The starting design is a nanobody (VHH) of 125 residues, modelled against a TfoX N-terminal domain-containing protein from the Terrabacteria group. Every structure here, and every effect on binding, is computed rather than measured.

Target: MELQALRQHLEEAAEQAAPGVPLSFRAMFGGLAAYAYGQVFASLSDVGLALKLPAQAQAALLEEAGAKRLQYDPGSPPSKQYVVVPEGFLARPEALAPWVKASLEHVAGLPPKARRR

Starting binder: QVQLVESGGGSVQAGGSLRLSCAASGNVSSLFAMGWFRQGPGKEREGVASIVLKTGNTYYTDSVKGRFTISQDNAKNTIYLQMNSLKPEDTAMYFCAGTPDVDPLASDDDDDWYWGRGTQVTVSS

This is the structural model for those sequences.
């Protein structure tokens, strides 16, 4: 999956889910970290589009065929925060947007980030 | 706590090479991954290269693939960035960073990483 295609799908779904909310992207070791409200909410990489979600939404999305927990390296533990969306959702904004909305709402409620040491 | 100390920055002509080093100390066993970020003039900071310390697997941003190599020396708790075929667009402050977070691509680099002070790399045409 091309990073530009993933970014475009995310941007289309986010405009449907939360019109006018600014997104920003930062390059991260061959992928992108996506930000809203000053918070990272999505990861874009060769494994797909992963969304940061509250636990209930994680469980719900994981019931969909093709969803999986994000795993950065094959030897690492699966993510406790991020779920990779089914690839079939990417080209279908009506399928993707509810999950993007849940992710955006989740991170909008997180505490402000502290400055790094 | 983890402390990170970079070295090896400097000025070089386009096409040249530099090797950056980063020595880690403190609670180094807590780290999952280490890597290099860079921030060029007027640009956003970006993650250039990373290595998962246990597995040795490496990850790179596309613009440096084939030119830069990240490596580690476990005995010295040190990572390196070998930068070959340097271009003016590689000019940036380069930062060593380390994280205990298993989601490095999805982490907030402001909050979830330990940072070195940075070392300047300048590539003239």
């Amino acid at each position: 999956m091309e990073l530009q295609a993933l970014r475009q799908h995310l941007e289309e779904a986010a405009e449907q889910a939360a019109p006018g909310v600014p997104l920003s992207f930062r390059a991260m070791f061959g992928g992108l970290a996506a930000y809203a409200y000053g918070q990272v909410f999505a990861s874009l990489s060769d494994v797909g589009l992963a969304l940061k979600l509250p636990a209930q939404a994680q469980a719900a999305l994981l019931e969909e065929a093709g969803a999986k927990r994000l795993q950065y390296d094959p030897g690492s533990p699966p993510s406790k925060q991020y779920v990779v969306v089914p690839e079939g959702f990417l080209a279908r904004p009506e399928a993707l947007a509810p999950w993007v909305k849940a992710s955006l709402e989740h991170v909008a409620g997180l505490p402000p980030k502290a400055r790094r040491r | 706590q983890v402390q990170l100390v970079e070295s090896g920055g400097g000025s070089v002509q386009a096409g040249g090479s530099l090797r950056l080093s980063c020595a880690a100390s403190g609670n180094v066993s807590s780290l999952f991954a280490m890597g290099w970020f860079r921030q060029g003039p007027g640009k956003e900071r970006e993650g250039v290269a990373s290595i998962v310390l246990k597995t040795g697997n490496t990850y790179y941003t596309d613009s440096v693939k084939g030119r830069f190599t990240i490596s580690q020396d476990n005995a010295k708790n040190t990572i390196y960035l070998q930068m070959n075929s340097l271009k003016p667009e590689d000019t940036a402050m380069y930062f060593c960073a380390g994280t205990p977070d298993v989601d490095p691509l999805a982490s907030d680099d402001d909050d979830d990483w330990y940072w070195g002070r940075g070392t300047q790399v300048t590539v003239s045409s």

Numbering runs sequentially along each chain, without an antibody scheme. The nanobody's framework lies against target residues Ala27 to Gly30, forming backbone hydrogen bonds. CDR2 meets the target loop carrying Tyr72 and Asp73, and CDR1 touches Ser76 in the same loop. CDR3 reaches across the target's Phe29, Tyr72 and Tyr82 toward its basic tail. Each variant is made from, and compared with, the best design so far, called the reference.

## Ala106 to valine

A106V, in the binder's CDR3, is predicted to strengthen binding. Alanine touches target Tyr82 and hydrogen-bonds to it through the backbone. Valine loses that bond but contacts both Tyr82 and Ser43, while binder Asp109 gains a salt bridge to target Lys113. The branched side chain probably fills space that alanine leaves empty over the target's strands. This variant becomes the reference.

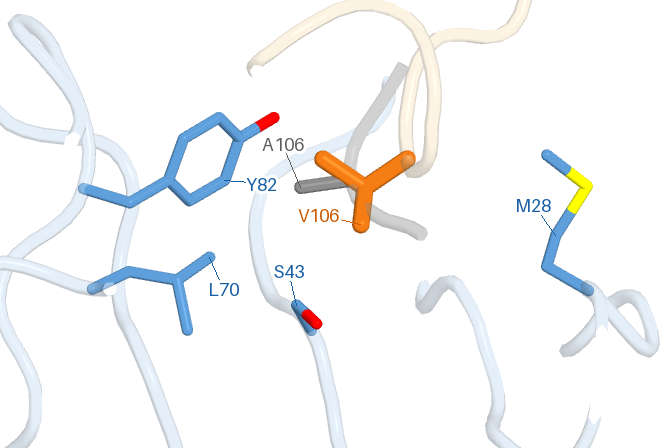
A106V near target Ser43 and Tyr82, with the old side chain gray, the new one orange and target residues blue. In every panel, a dashed line is a polar contact in that particular model; the text follows the consensus of the predictions, so the two can differ.

## Asp108 to glutamate

The predicted effect of D108E, also in CDR3, is a reduction in binding. Aspartate rests against target Tyr35, whereas glutamate moves to target Val40 and forms a salt bridge with target Lys52. The charge is unchanged, so length is the likely problem: a new ion pair need not repay a poorer fit. Asp108 stays.

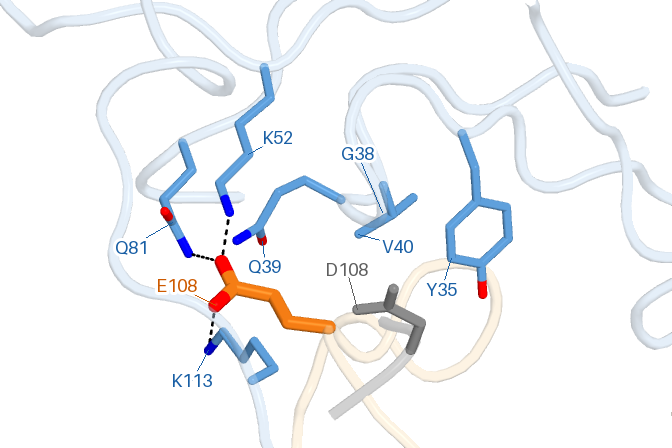
D108E with target Tyr35, Val40 and Lys52.

## Asp103 to proline

All told, the D103P variant is predicted to bind far more weakly. In the reference, this CDR3 aspartate hydrogen-bonds to target Ser79 and Gln81 and touches Tyr82. The variant cannot be placed reliably on the target, so its contacts are unknown. Proline removes the carboxylate and restricts the backbone, and either could unsettle the loop. The edit is dropped.

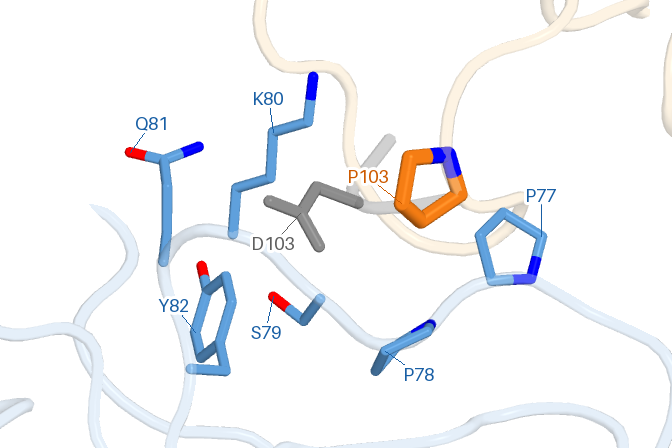
D103P laid onto the earlier design's pose, near target Ser79, Gln81 and Tyr82.

## Tyr59 to glutamine

Bearing Y59Q in CDR2, the binder is expected to hold the target less strongly. Tyrosine lies against target Phe29 and Tyr72 and hydrogen-bonds to Asp73; glutamine keeps only the Phe29 contact. Framework bonds to target Arg26 and Ala27 also disappear. Tyrosine seems to suit this site because it offers a ring to the aromatics and a hydroxyl to the acid. It is retained.

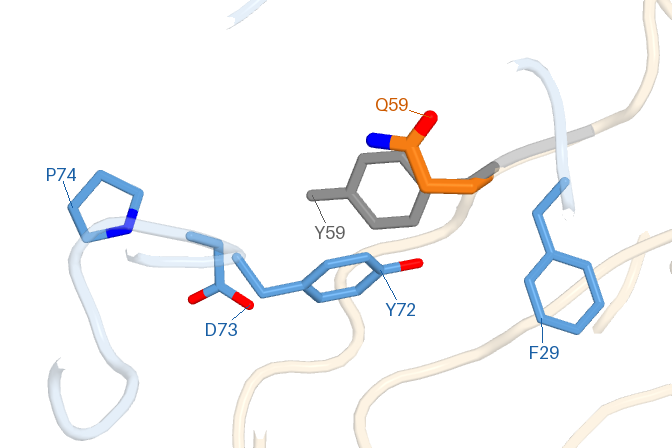
Y59Q with target Phe29, Tyr72 and Asp73.

## Pro104 to tryptophan

Modelled with the target, the P104W variant appears to be a stronger binder. This CDR3 proline only grazes target Met28, while tryptophan reaches Phe29, Tyr72 and Asp73. Binder Ser50 loses its hydrogen bond to Tyr72, and binder Tyr59 its close packing there, but the broad indole plausibly more than compensates by covering both aromatic residues. The reference now carries A106V and P104W.

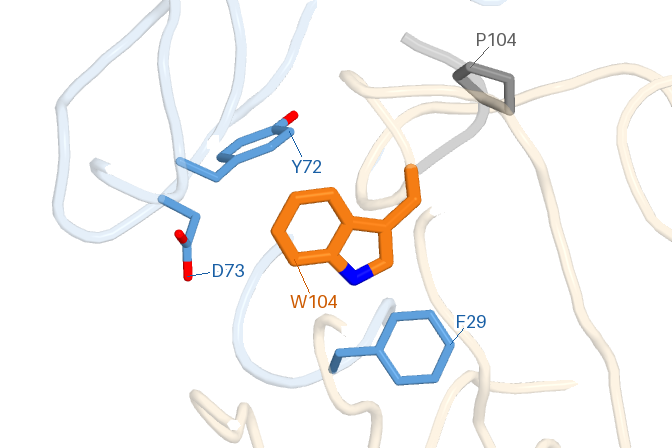
P104W with target Phe29, Tyr72 and Asp73.

## Asp108 to lysine

D108K, a charge reversal in CDR3, greatly weakens predicted binding. Aspartate here touches target Tyr35 and Val40 and hydrogen-bonds to the Val40 backbone. Lysine finds no lasting partner. It is longer, and its positive charge may be unwelcome near target Lys52 and Lys113. The reference is unchanged.

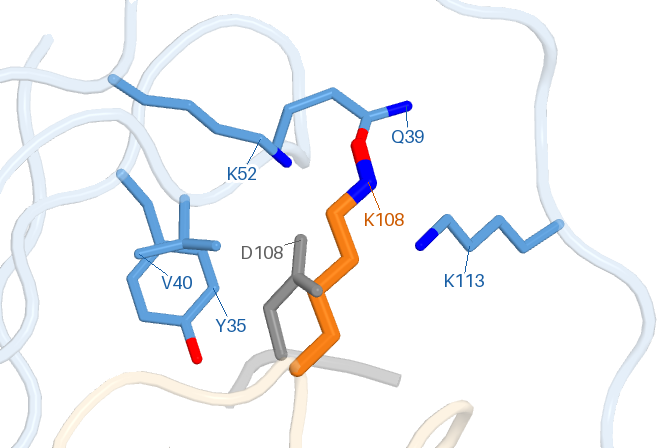
D108K with target Tyr35, Val40, Lys52 and Lys113.

## Phe32 to asparagine

The computed effect of F32N, in CDR1, is an improvement in binding. Phenylalanine simply leans on target Ser76, whereas asparagine hydrogen-bonds to it. A small amide is probably a better match for this polar loop residue than a bulky hydrophobic ring. Elsewhere, binder Val106 gains contact with target Val40, though a framework bond to target Ala27 is lost. F32N joins the reference.

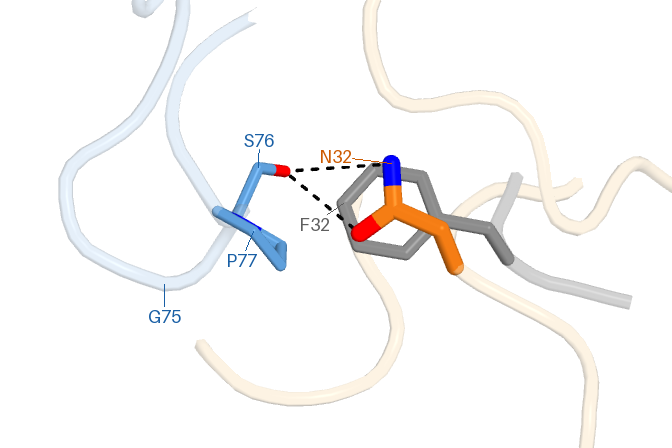
F32N with target Gly75, Ser76 and Pro77.

## Asp108 to arginine

On balance, the D108R variant is predicted to bind more weakly. In the current reference, aspartate hydrogen-bonds to target Tyr35 and forms a salt bridge with Lys113. Arginine still touches Lys113 and bonds to the target's Gly38 backbone, but gives up both of those interactions. Together with glutamate and lysine, this suggests that the site prefers a side chain both short and acidic. Asp108 remains.

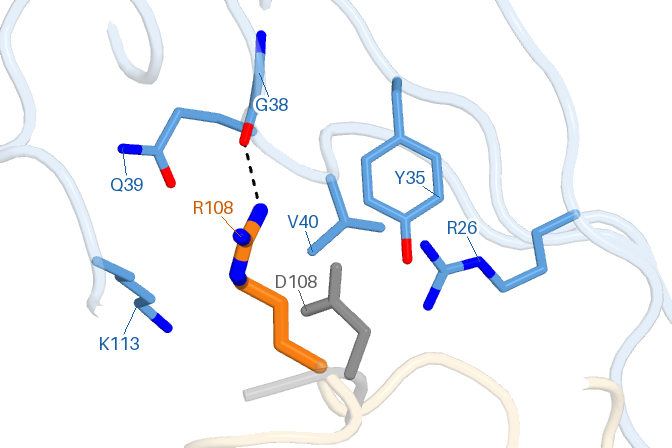
D108R with target Tyr35, Gly38 and Lys113.

## Thr55 to aspartate

With T55D in CDR2, the binder's predicted strength is about the same. Threonine hydrogen-bonds to target Asp73. Aspartate instead bonds to the backbone of target Gly75, and brings a negative charge close to Asp73. The new bond and a few added contacts nearby may offset the repulsion. The reference keeps threonine.

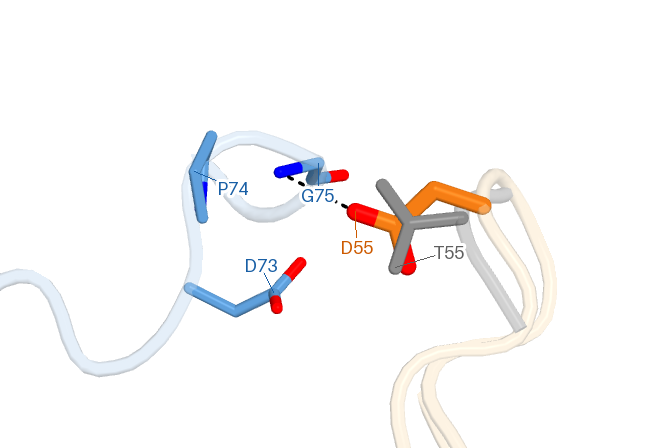
T55D with target Asp73, Pro74 and Gly75.

## Leu105 to glutamate

In the modelled complex, the L105E variant looks like a weaker binder. Both side chains at this CDR3 position touch target Phe29 and Tyr72, so the partners alone do not explain the result. The likely cost is moving a carboxylate out of water and against aromatic rings, where leucine is comfortable. Binder Gly47 also loses its backbone bond to Phe29. Leucine is kept.

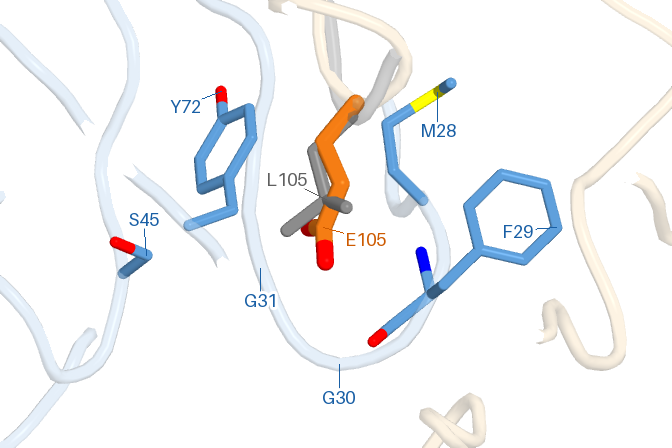
L105E with target Phe29 and Tyr72.

## Val52 to serine

V52S, in the binder's CDR2, is predicted to weaken binding sharply. Valine sits against target Asp73, while serine only brushes Asp73 and Ser76. Binder Asn32 loses its hydrogen bond to Ser76, and binder Tyr59 sits less snugly against Asp73. Valine's bulk may brace its neighbours against this loop, so an acidic partner does not automatically call for a polar side chain. The edit is discarded.

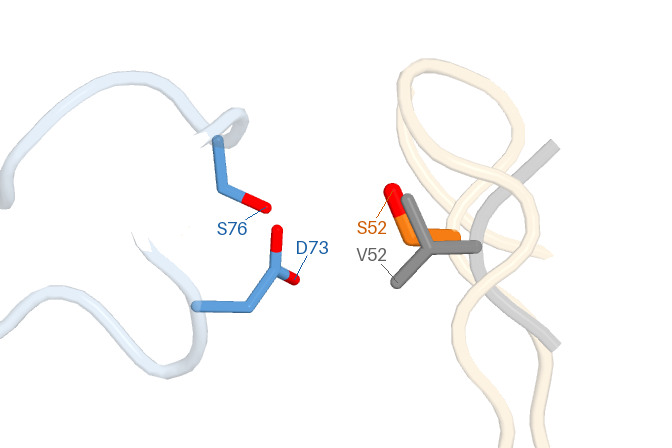
V52S with target Asp73 and Ser76.

## Val106 to phenylalanine

The effect of V106F on predicted binding is a large reduction. This CDR3 valine nestles among target Ala33, Val40, Ser43 and Tyr82. Phenylalanine keeps Ala33 and Ser43 but trades the others for Leu70. Binder Trp104 loses contact with target Tyr72, and CDR2 hydrogen bonds to Tyr72 and Asp73 break. The site apparently has room for more than alanine, but a ring displaces the surrounding loops. Val106 stays.

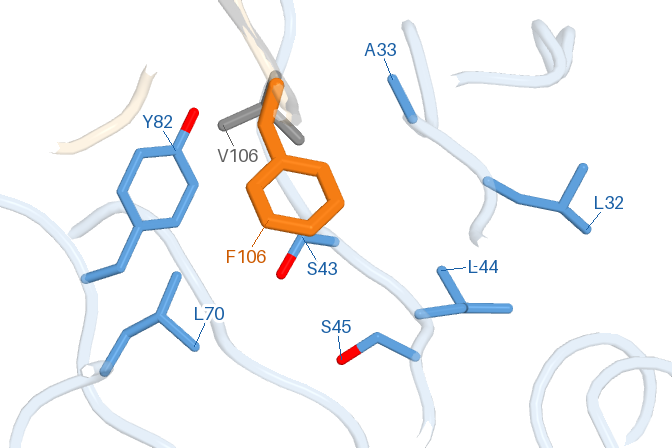
V106F with target Ala33, Ser43, Leu70 and Tyr82.

## Asp103 to glutamate

Overall, the D103E variant is expected to bind much as the reference does. Glutamate preserves this CDR3 position's hydrogen bond to target Ser79 and its contact with Tyr82, and also bonds to Gln81. Set beside the proline result, this suggests that either acid can serve, with more latitude in length than at binder position 108. The edit is not carried forward.

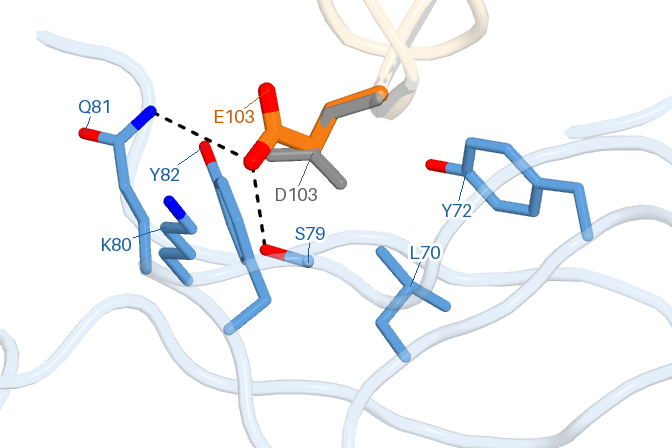
D103E with target Ser79, Gln81 and Tyr82.

## Asp110 to tryptophan

Carrying D110W in CDR3, the binder is predicted to bind less strongly. Aspartate forms a salt bridge with target Arg116; tryptophan leaves that tail and settles against target Met28. Binder Gly47 and Trp113 both lose their interactions with target Phe29. The new hydrophobic contact seems to cost an ion pair and disturb an existing patch. Asp110 is retained.

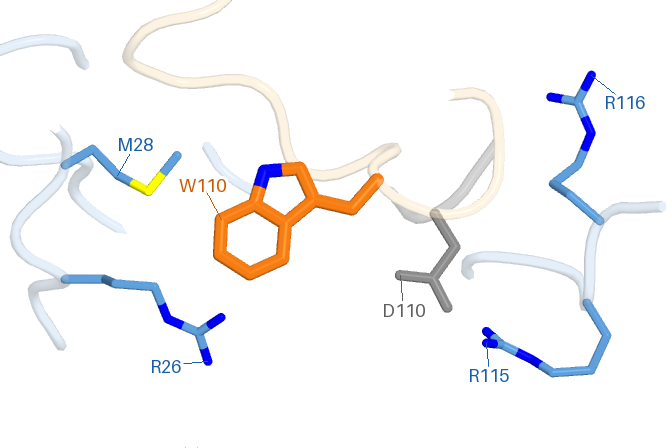
D110W with target Met28 and Arg116.

## Leu105 to serine

Modelled against the target, the L105S variant appears to bind far more weakly. Leucine spans target Phe29 and Tyr72, but serine reaches only Tyr72. Further along CDR3, Val106 loses target Ala33 and Val40, and Asp108 sits less closely against target Tyr35. Glutamate keeps the reach and fares less badly, which suggests that both size and hydrophobicity matter here. The reference stands.

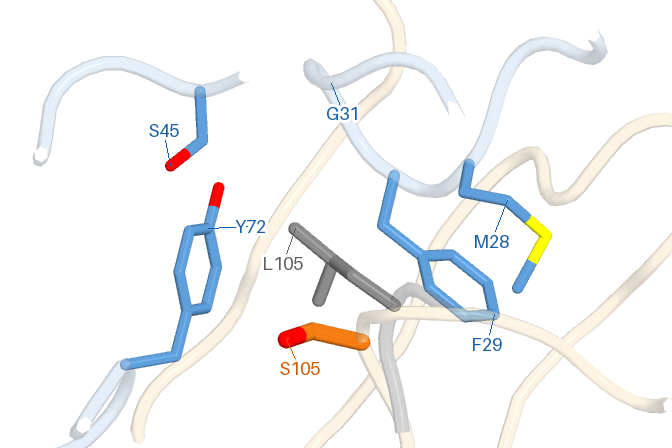
L105S with target Phe29 and Tyr72.

## Trp104 to phenylalanine

W104F, in CDR3, greatly weakens computed binding. Tryptophan contacts target Phe29 and Tyr72, while phenylalanine holds only Tyr72. An aromatic ring alone is apparently insufficient, and the larger indole seems necessary to bridge the pair. Tryptophan stays.

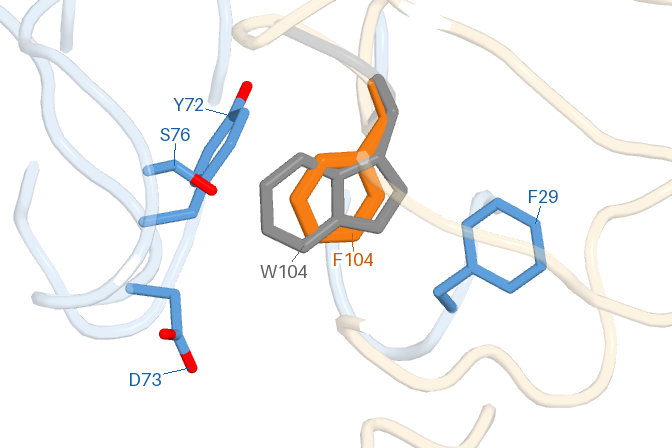
W104F with target Phe29 and Tyr72.

## The resulting design

The best design combines A106V, P104W and F32N. It is predicted to bind far better than the starting nanobody, and its interface is modelled with confidence.

Final binder: QVQLVESGGGSVQAGGSLRLSCAASGNVSSLNAMGWFRQGPGKEREGVASIVLKTGNTYYTDSVKGRFTISQDNAKNTIYLQMNSLKPEDTAMYFCAGTPDVDWLVSDDDDDWYWGRGTQVTVSS

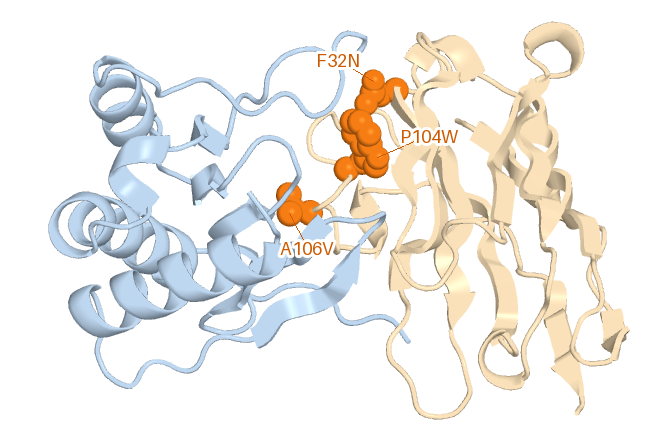
The whole final complex, with the target pale blue, the binder pale orange and side chains that differ from the start as orange spheres.

## What this target wants

The predictions favor generous hydrophobic cover for target Phe29 and Tyr72, supplied by tryptophan at binder position 104 and leucine at 105. Beside them, binder position 106 suits a compact valine over target Ala33, Val40, Ser43 and Tyr82. Framework Phe37, Gly47 and Tyr60 hold the target stretch from Met28 to Gly30, though no variant tests them directly.

Along the target loop from Tyr72 to Ser76, the predictions favor a binder with tyrosine at 59, valine at 52 and asparagine at 32, while 55 tolerates threonine or aspartate. Acids suit the rest of the CDR3 interface: aspartate or glutamate at 103 for target Ser79, aspartate at 108 for Tyr35 and Lys113, and aspartate at 110 for Arg116.

The changes to avoid in the binder, by these predictions, are smaller or more polar side chains at 52, 59, 104 and 105, a bulky ring at 106 or 110, proline at 103, and a longer or positively charged residue at 108.